The surface covered by this nanobody lay on a putative bacterial pre-16S rRNA nuclease, where a helix rich in charged residues ran through a short loop into a strand. All structures and binding outcomes here were predicted by a model, and none was measured at the bench.

Target: MKRILGIDWGEKKMGVSVSDLLHITASGVGVFYGDKEEKMKKIGELIKKYDVEKIVLGLPISLSGKIENQGKMTLEIKDEIEERFKIKIELIDERFTSKISKDKFSYEKKKGLKIKQKKIEDDVSSAIIILNSYLSRLR

Starting nanobody: DVQLVESGGGVVQPGGSLRLSCVASGYISSGDSMGWYRQAPGKEREKVAHILAYGYTTYADSAKGRFTISRDESKNTVYLQMNSLRPEDTAAYYCRASITDVAEEYWGQGTLVTVSS

A model of the two together, with the target as the first chain:
Amino acid sequence: MKRILGIDWGEKKMGVSVSDLLHITASGVGVFYGDKEEKMKKIGELIKKYDVEKIVLGLPISLSGKIENQGKMTLEIKDEIEERFKIKIELIDERFTSKISKDKFSYEKKKGLKIKQKKIEDDVSSAIIILNSYLSRLR
Amino acid sequence: DVQLVESGGGVVQPGGSLRLSCVASGYISSGDSMGWYRQAPGKEREKVAHILAYGYTTYADSAKGRFTISRDESKNTVYLQMNSLRPEDTAAYYCRASITDVAEEYWGQGTLVTVSS
Repeated sequence: MKRILGIDWGEKKMGVSVSDLLHITASGVGVFYGDKEEKMKKIGELIKKYDVEKIVLGLPISLSGKIENQGKMTLEIKDEIEERFKIKIELIDERFTSKISKDKFSYEKKKGLKIKQKKIEDDVSSAIIILNSYLSRLR
Repeated sequence: DVQLVESGGGVVQPGGSLRLSCVASGYISSGDSMGWYRQAPGKEREKVAHILAYGYTTYADSAKGRFTISRDESKNTVYLQMNSLRPEDTAAYYCRASITDVAEEYWGQGTLVTVSS
């Protein structure tokens, strides 16, 4: 099987994760900075490097269910990725990814685990959580 | 497979209006996009207006305020209402659909719009 790429797209940066060949686990690839064109080039490189068949893209939606500026940007990026690379894209509603991250964060805290570098790890962690949300649905 | 059939093109005077229609055969879901490109003689094809996933609409700067894209899901049809037409709007107009589940795009045959002074 080919791999699946998870993307958390932002205005200045994007977090990226990748699946294993069995579509069971997600691991971090990195955080990439730049304008839209630089990030698009990186996506093309990663598609080739990992032999990617599908991209899973986080869709920011407000708690009211309204798609605001960040979500609108994500929808435009989805259309552009599809046009450039002719690759399948799945959107993952991010309203529930924050809850999952917070629950995992609280669980680790209760077990005496240290909570460090939360802000920096959120970008990569978000991409991993987005991809894991998709992979868990394949079961 | 999706097939797209455009209609509504024609000849109109500057300041006039036209409504383009694109009827799709086959399934179009909320995650897919449909819209319009145009190509004037000797120029590259350019985006005009699109309905993206979840119904979000986008417009090229040249179309904003004059063109309106809409969808009638019961007829599986996308419309482009073009008002205040100018000679520079003269082009072949193409319907495009991008189907996410199969990573395919489909194009219509085009409909000609001529704005003559």

The site comprised the target's helix from K72 to E83, loop residues K86 to K88, strand residues I89 to L91, and nearby L59, I61 and I67. Numbering runs sequentially along each chain, not by an antibody scheme. Every mutation was in the binder, and each mutant was made from and compared with the reference, the best design up to that point. The first reference was the starting nanobody, which the model could not place reliably on the target.

## Mutant 1

For T58I+E104V, the model expected binding to fall. A hydroxyl in CDR2 and a negative charge in CDR3 gave way to hydrophobic branches. Neither design had a dependable pose, so contacts could not explain the drop, and the reference stayed.

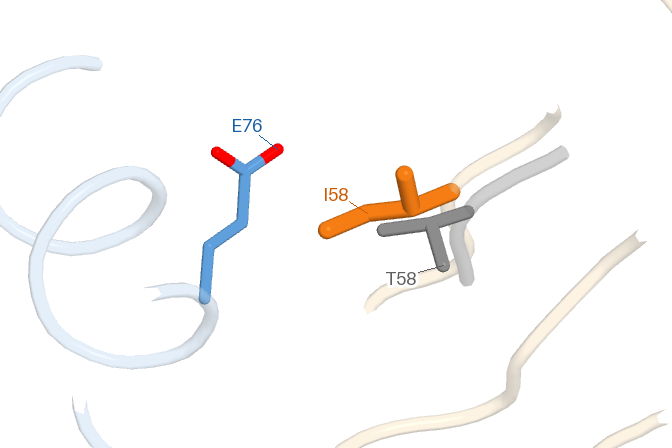
T58I near the target's E76, with the old side chain gray, the new one orange and target residues blue. The close-ups each come from a single predicted structure, whose polar contacts are dashed; the text follows the consensus of the predictions, so the two can differ.

## Mutant 2

The A53I+Y56R variant was predicted to be detrimental. It added bulk at one CDR2 position and traded an aromatic ring for a positive charge at another. Placement remained uncertain, and both mutations were dropped.

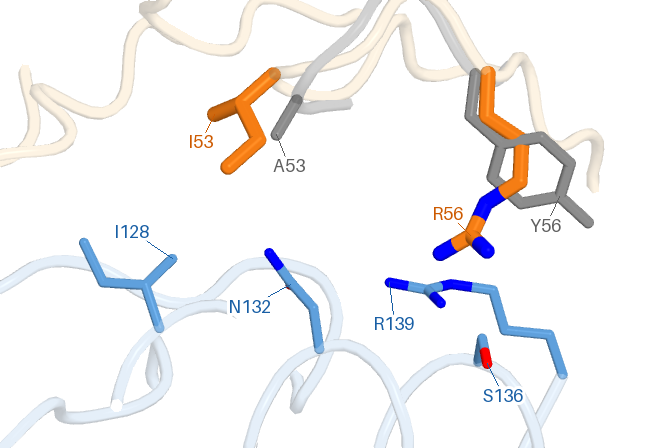
A53I+Y56R with the target's I128, N132, S136 and R139, the old binder laid onto the new pose.

## Mutant 3

Predicted affinity for Y54R was compromised. Replacing this CDR2 tyrosine with a flexible, charged arginine left the binder without a settled position, and no contact could account for the loss. The reference was unchanged.

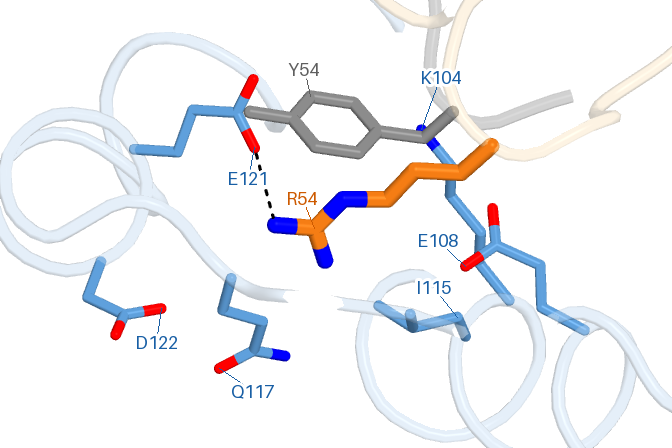
Y54R with the target's K104, E108, I115, Q117, E121 and D122, the old binder laid onto the new pose.

## Mutant 4

With A53G, binding was expected to weaken. Glycine removed a methyl group and may have loosened CDR2, although there was no trustworthy pose to check this against. Alanine was retained.

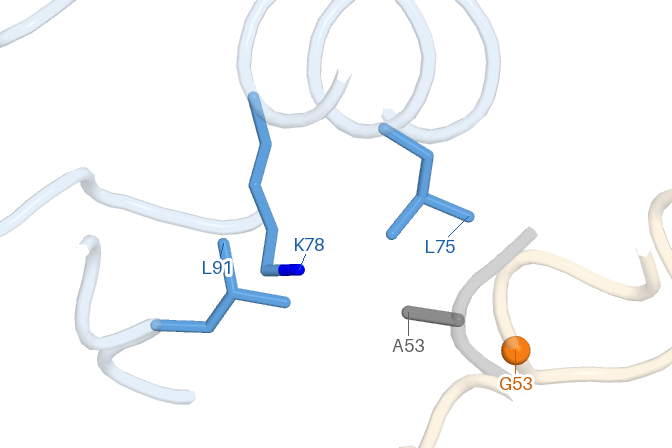
A53G beside the target's L75, K78 and L91.

## Mutant 5

The computed verdict on G31T+L52W was unfavorable. Both mutations added volume, in CDR1 and CDR2 respectively, but the binder still found no clear place on the target. Neither could be blamed separately, and neither was kept.

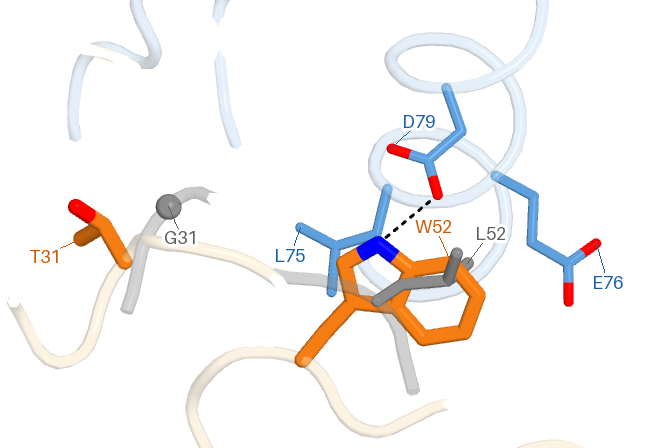
G31T+L52W with the target's L75, E76 and D79.

## Mutant 6

S98V lowered the predicted affinity. A small polar CDR3 residue became a branched hydrophobic one, with the pose as doubtful as before. The starting nanobody remained the reference.

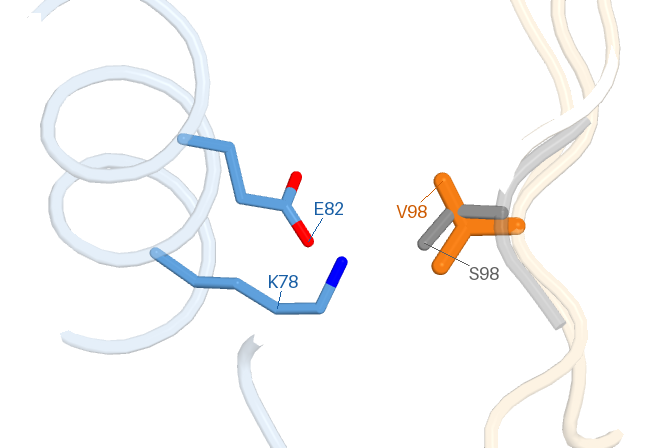
S98V with the target's K78 and E82, the old binder laid onto the new pose.

## Mutant 7

For G31N+D101S, the model expected binding to rise. The binder now took up a defined position, with N31 in CDR1 making a backbone hydrogen bond to the target's K78. S101 in CDR3 only grazed the target's K88.

Replacing glycine may have steadied CDR1, while removing aspartate may have eased the approach to a surface bearing several acids. The two effects were not separated, and the pair became the new reference.

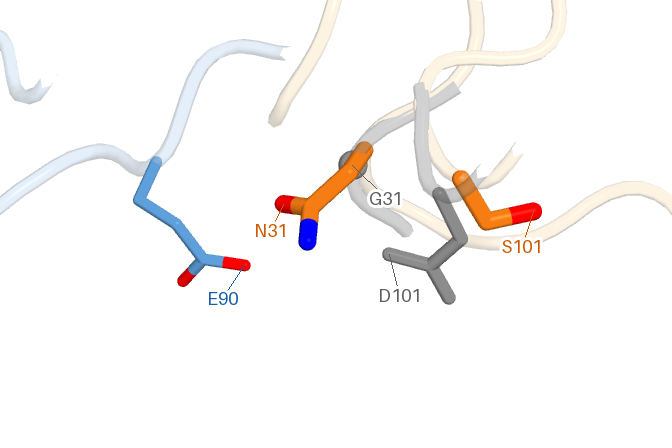
G31N+D101S with the target's E90.

## Mutant 8

Y54R+T100S was predicted to be strongly beneficial. Y54 had rested against the target's hydrophobic L59, I67, L75 and L91, and R54 covered the same patch except for L91, presumably using its aliphatic stem. S100 in CDR3 kept threonine's hydrogen bonds to the target's K78 and E82.

Elsewhere, the binder's A53 settled against the target's K78. The binder's S33 lost a hydrogen bond to D79, and its R96 lost both a salt bridge to D79 and contact with E83. These shifts did not explain so large a gain. Y54R alone had been unfavorable in the starting nanobody, so its value may depend on the surrounding sequence. Both mutations were carried forward.

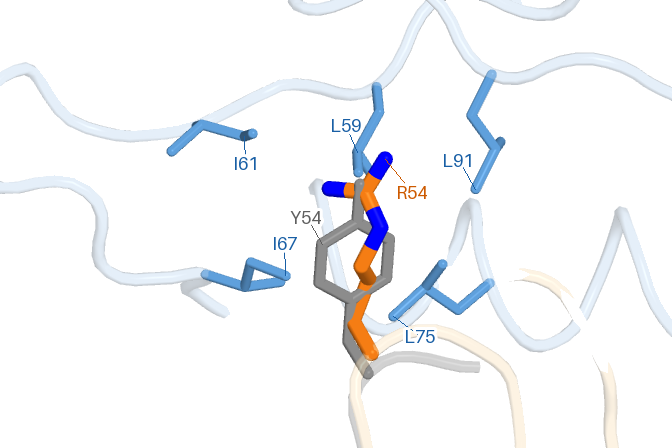
Y54R against the target's L59, I61, I67, L75 and L91.

## Mutant 9

Predicted affinity for S98W was improved. Serine had scarcely reached the target's E82, whereas tryptophan hydrogen-bonded to it and lay against both E82 and K86. An indole can cover the aliphatic parts of charged side chains while donating a hydrogen bond, which probably suited this spot. Valine, tried earlier in a different background, offered neither that reach nor a donor.

The binder's N31 also gained a hydrogen bond to the target's I89 backbone. The design improved even though its Y37 lost a hydrogen bond to E83, its T58 left E76, and its R96 came near the like-charged K86. It became the reference.

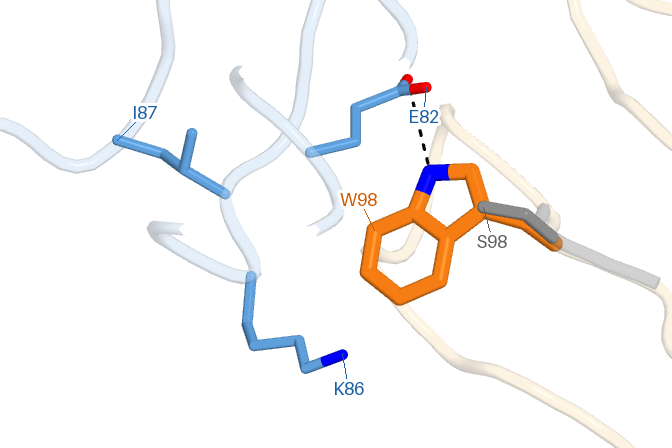
S98W with the target's E82, K86 and I87.

## Mutant 10

With N31S+S100T, binding was expected to fall. S31 kept the backbone hydrogen bond to the target's K78 but lost asparagine's bond to the I89 backbone, perhaps for lack of reach. T100 picked up a bond to that backbone and kept E82, but gave up K78. The original arrangement appeared to suit the site better, and the reference stayed.

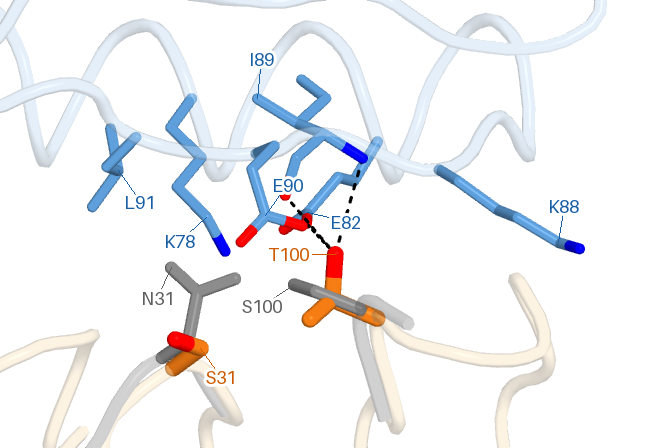
N31S+S100T with the target's K78, E82, K88, I89, E90 and L91.

## Mutant 11

The R54S variant was predicted to be strongly detrimental. Arginine had covered the target's L59, I67 and L75, and with serine the model could no longer place the binder reliably. A short polar side chain probably left that hydrophobic patch uncovered. Arginine was kept.

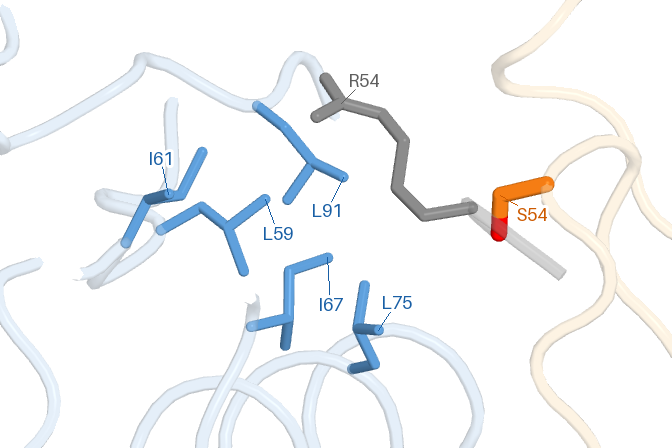
R54S with the target's L59, I61, I67, L75 and L91.

## Mutant 12

Computed affinity for R54Y+A103S was severely compromised. Tyrosine kept arginine's contacts and regained the target's L91. In CDR3, A103 had sat against the target's I87 and K88, while S103 retained K88 and hydrogen-bonded to its backbone but lost I87. The binder's Y37 and T58 recovered their contacts with E83 and E76.

The added contacts gave no hint of such a fall. Losing the arginine or putting a hydroxyl near the hydrophobic I87 could each have contributed, and the mutant was discarded.

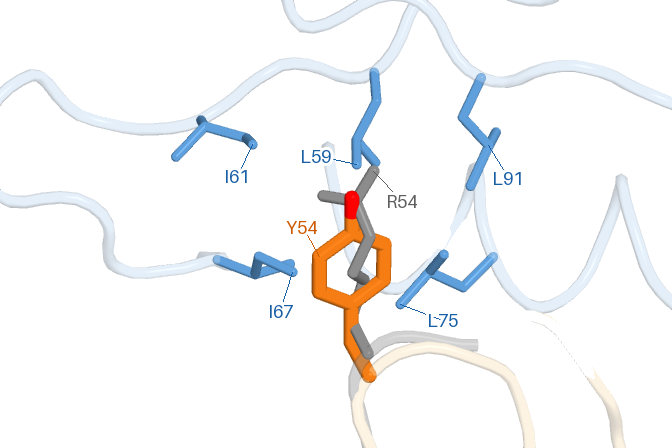
R54Y against the target's L59, I61, I67, L75 and L91.

## Mutant 13

For Y56K+V102I, the model expected binding to fall sharply. Y56 in CDR2 had lain along the target's K72, L75 and E76 and hydrogen-bonded to E76, whereas lysine found no lasting partner. The binder adopted another pose, and position 102 in CDR3 went from brushing the target's K88 to brushing E45. Loss of the ring seemed the likelier cause, though it was not tested alone. The reference held.

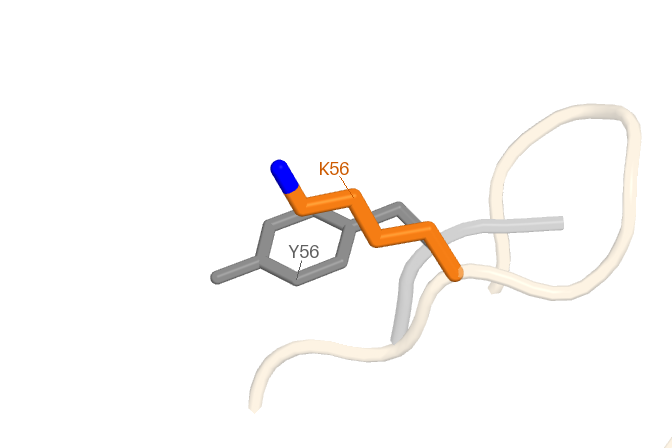
Y56K, the old binder laid onto the new pose, with no target residue close enough to draw.

## Mutant 14

The predicted verdict on S100K+A103D was heavily unfavorable. S100 had hydrogen-bonded to the target's K78 and E82, A103 had fitted against I87 and K88, and the mutant had no reliable pose. Lysine may have been crowded or repelled by K78, and aspartate would be costly to bury beside I87. Neither was adopted.

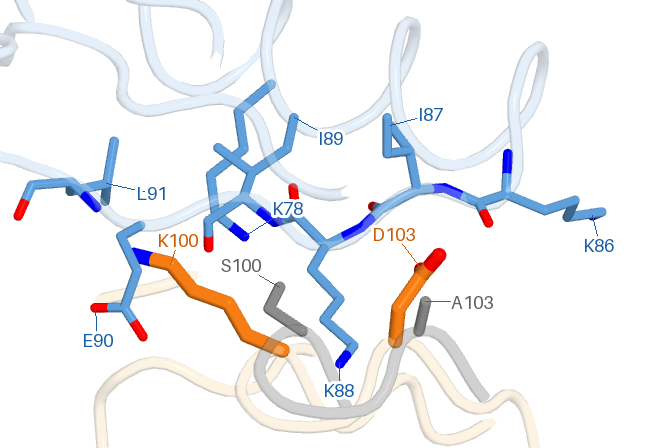
S100K+A103D laid onto the earlier pose, with the target's K78 and K86 to L91.

## Mutant 15

S33E+R54G greatly reduced the predicted affinity. The binder moved to another surface, where G54 had no consistent contact. S33 in CDR1 had only skimmed the target's D79, while E33 formed a salt bridge with R3, met L21 through packing and a backbone hydrogen bond, and sat near the like-charged D20. Repulsion from D79 or loss of the arginine could have disfavored the earlier site. The reference stayed.

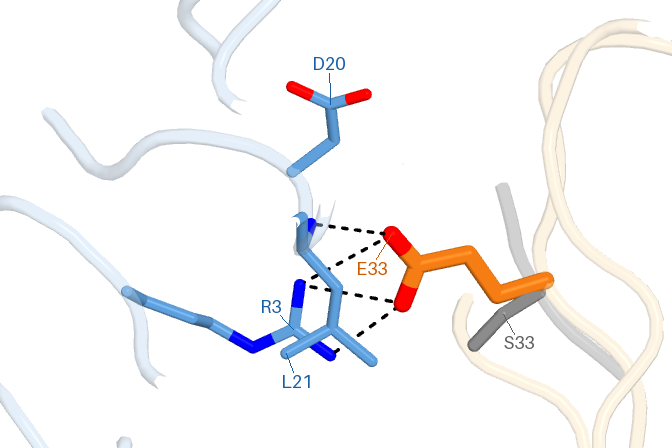
S33E with the target's R3, D20 and L21, the old binder laid onto the new pose.

## Mutant 16

With N31R, binding was expected to drop steeply. Asparagine's hydrogen bonds to the target's K78 and I89 gave way to an uncertain pose. Arginine was probably too long for this position, and it would have brought a positive charge toward K78. Asparagine was retained.

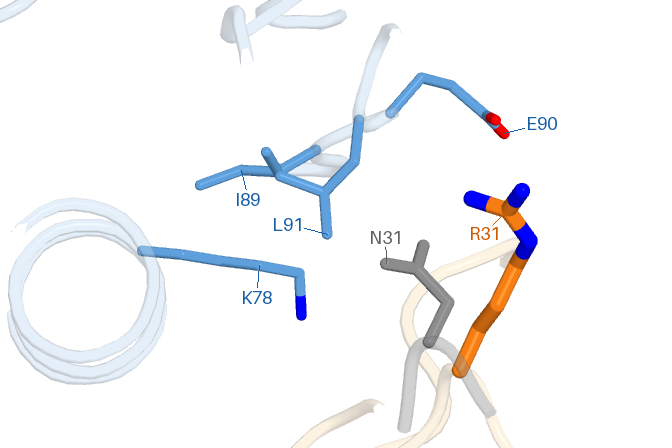
N31R with the target's K78, I89, E90 and L91.

## Mutant 17

R96K+A103V was predicted to be strongly detrimental, and the binder lost its defined position. Lysine preserved the CDR3 charge that had sat near the target's K86, so it was unlikely to relieve any repulsion. Valine may have been too bulky where alanine met I87 and K88. The cause was not isolated, and both were dropped.

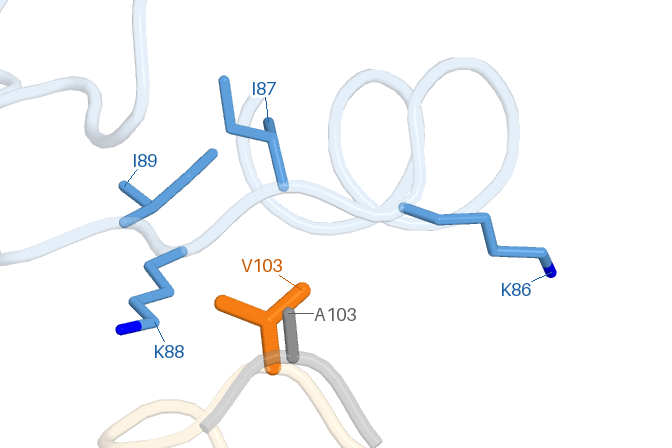
A103V laid onto the earlier pose, with the target's K86, I87, K88 and I89.

## The best design

Mutant 9 was the best overall, carrying G31N+Y54R+S98W+T100S+D101S. Its predicted binding was far better than that of the start, and its interface was modelled with confidence.

Final nanobody: DVQLVESGGGVVQPGGSLRLSCVASGYISSNDSMGWYRQAPGKEREKVAHILARGYTTYADSAKGRFTISRDESKNTVYLQMNSLRPEDTAAYYCRAWISSVAEEYWGQGTLVTVSS

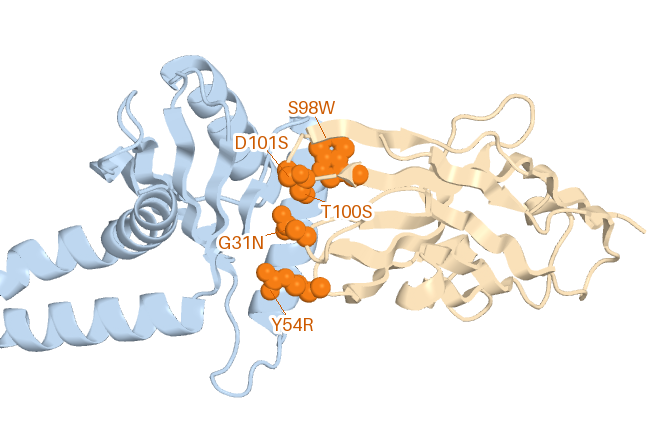
The final complex, with the target pale blue, the binder pale orange and side chains that differ from the start as orange spheres.

## What the target wants

The predictions favored a CDR2 that covered the target's hydrophobic patch and the adjoining helix. Binder position 54 needed a long side chain over L59, I67 and L75, with arginine in the best design, and position 56 suited a tyrosine that both lay along the helix and bonded to E76. The binder's L52 added contact with E76 and D79, and its A53 with K78.

In CDR3, the predictions favored tryptophan at 98 against the target's E82 and K86, a small hydroxyl at 100 bridging K78 and E82, and alanine at 103 beside I87 and K88. In CDR1, asparagine at 31 linked K78 to the strand at I89. Salt bridges from the binder's framework K47 to D79 and E83, and from its E105 to K86, completed the interface but were never varied.

The clearest things to avoid, each shown by a single mutation, were shrinking R54 to serine and enlarging N31 to arginine. Paired mutations also argued, less directly, against lysine at 56 or 100, an acid at 33, and polar or larger residues at 103. Extra contacts alone did not guarantee better predicted binding.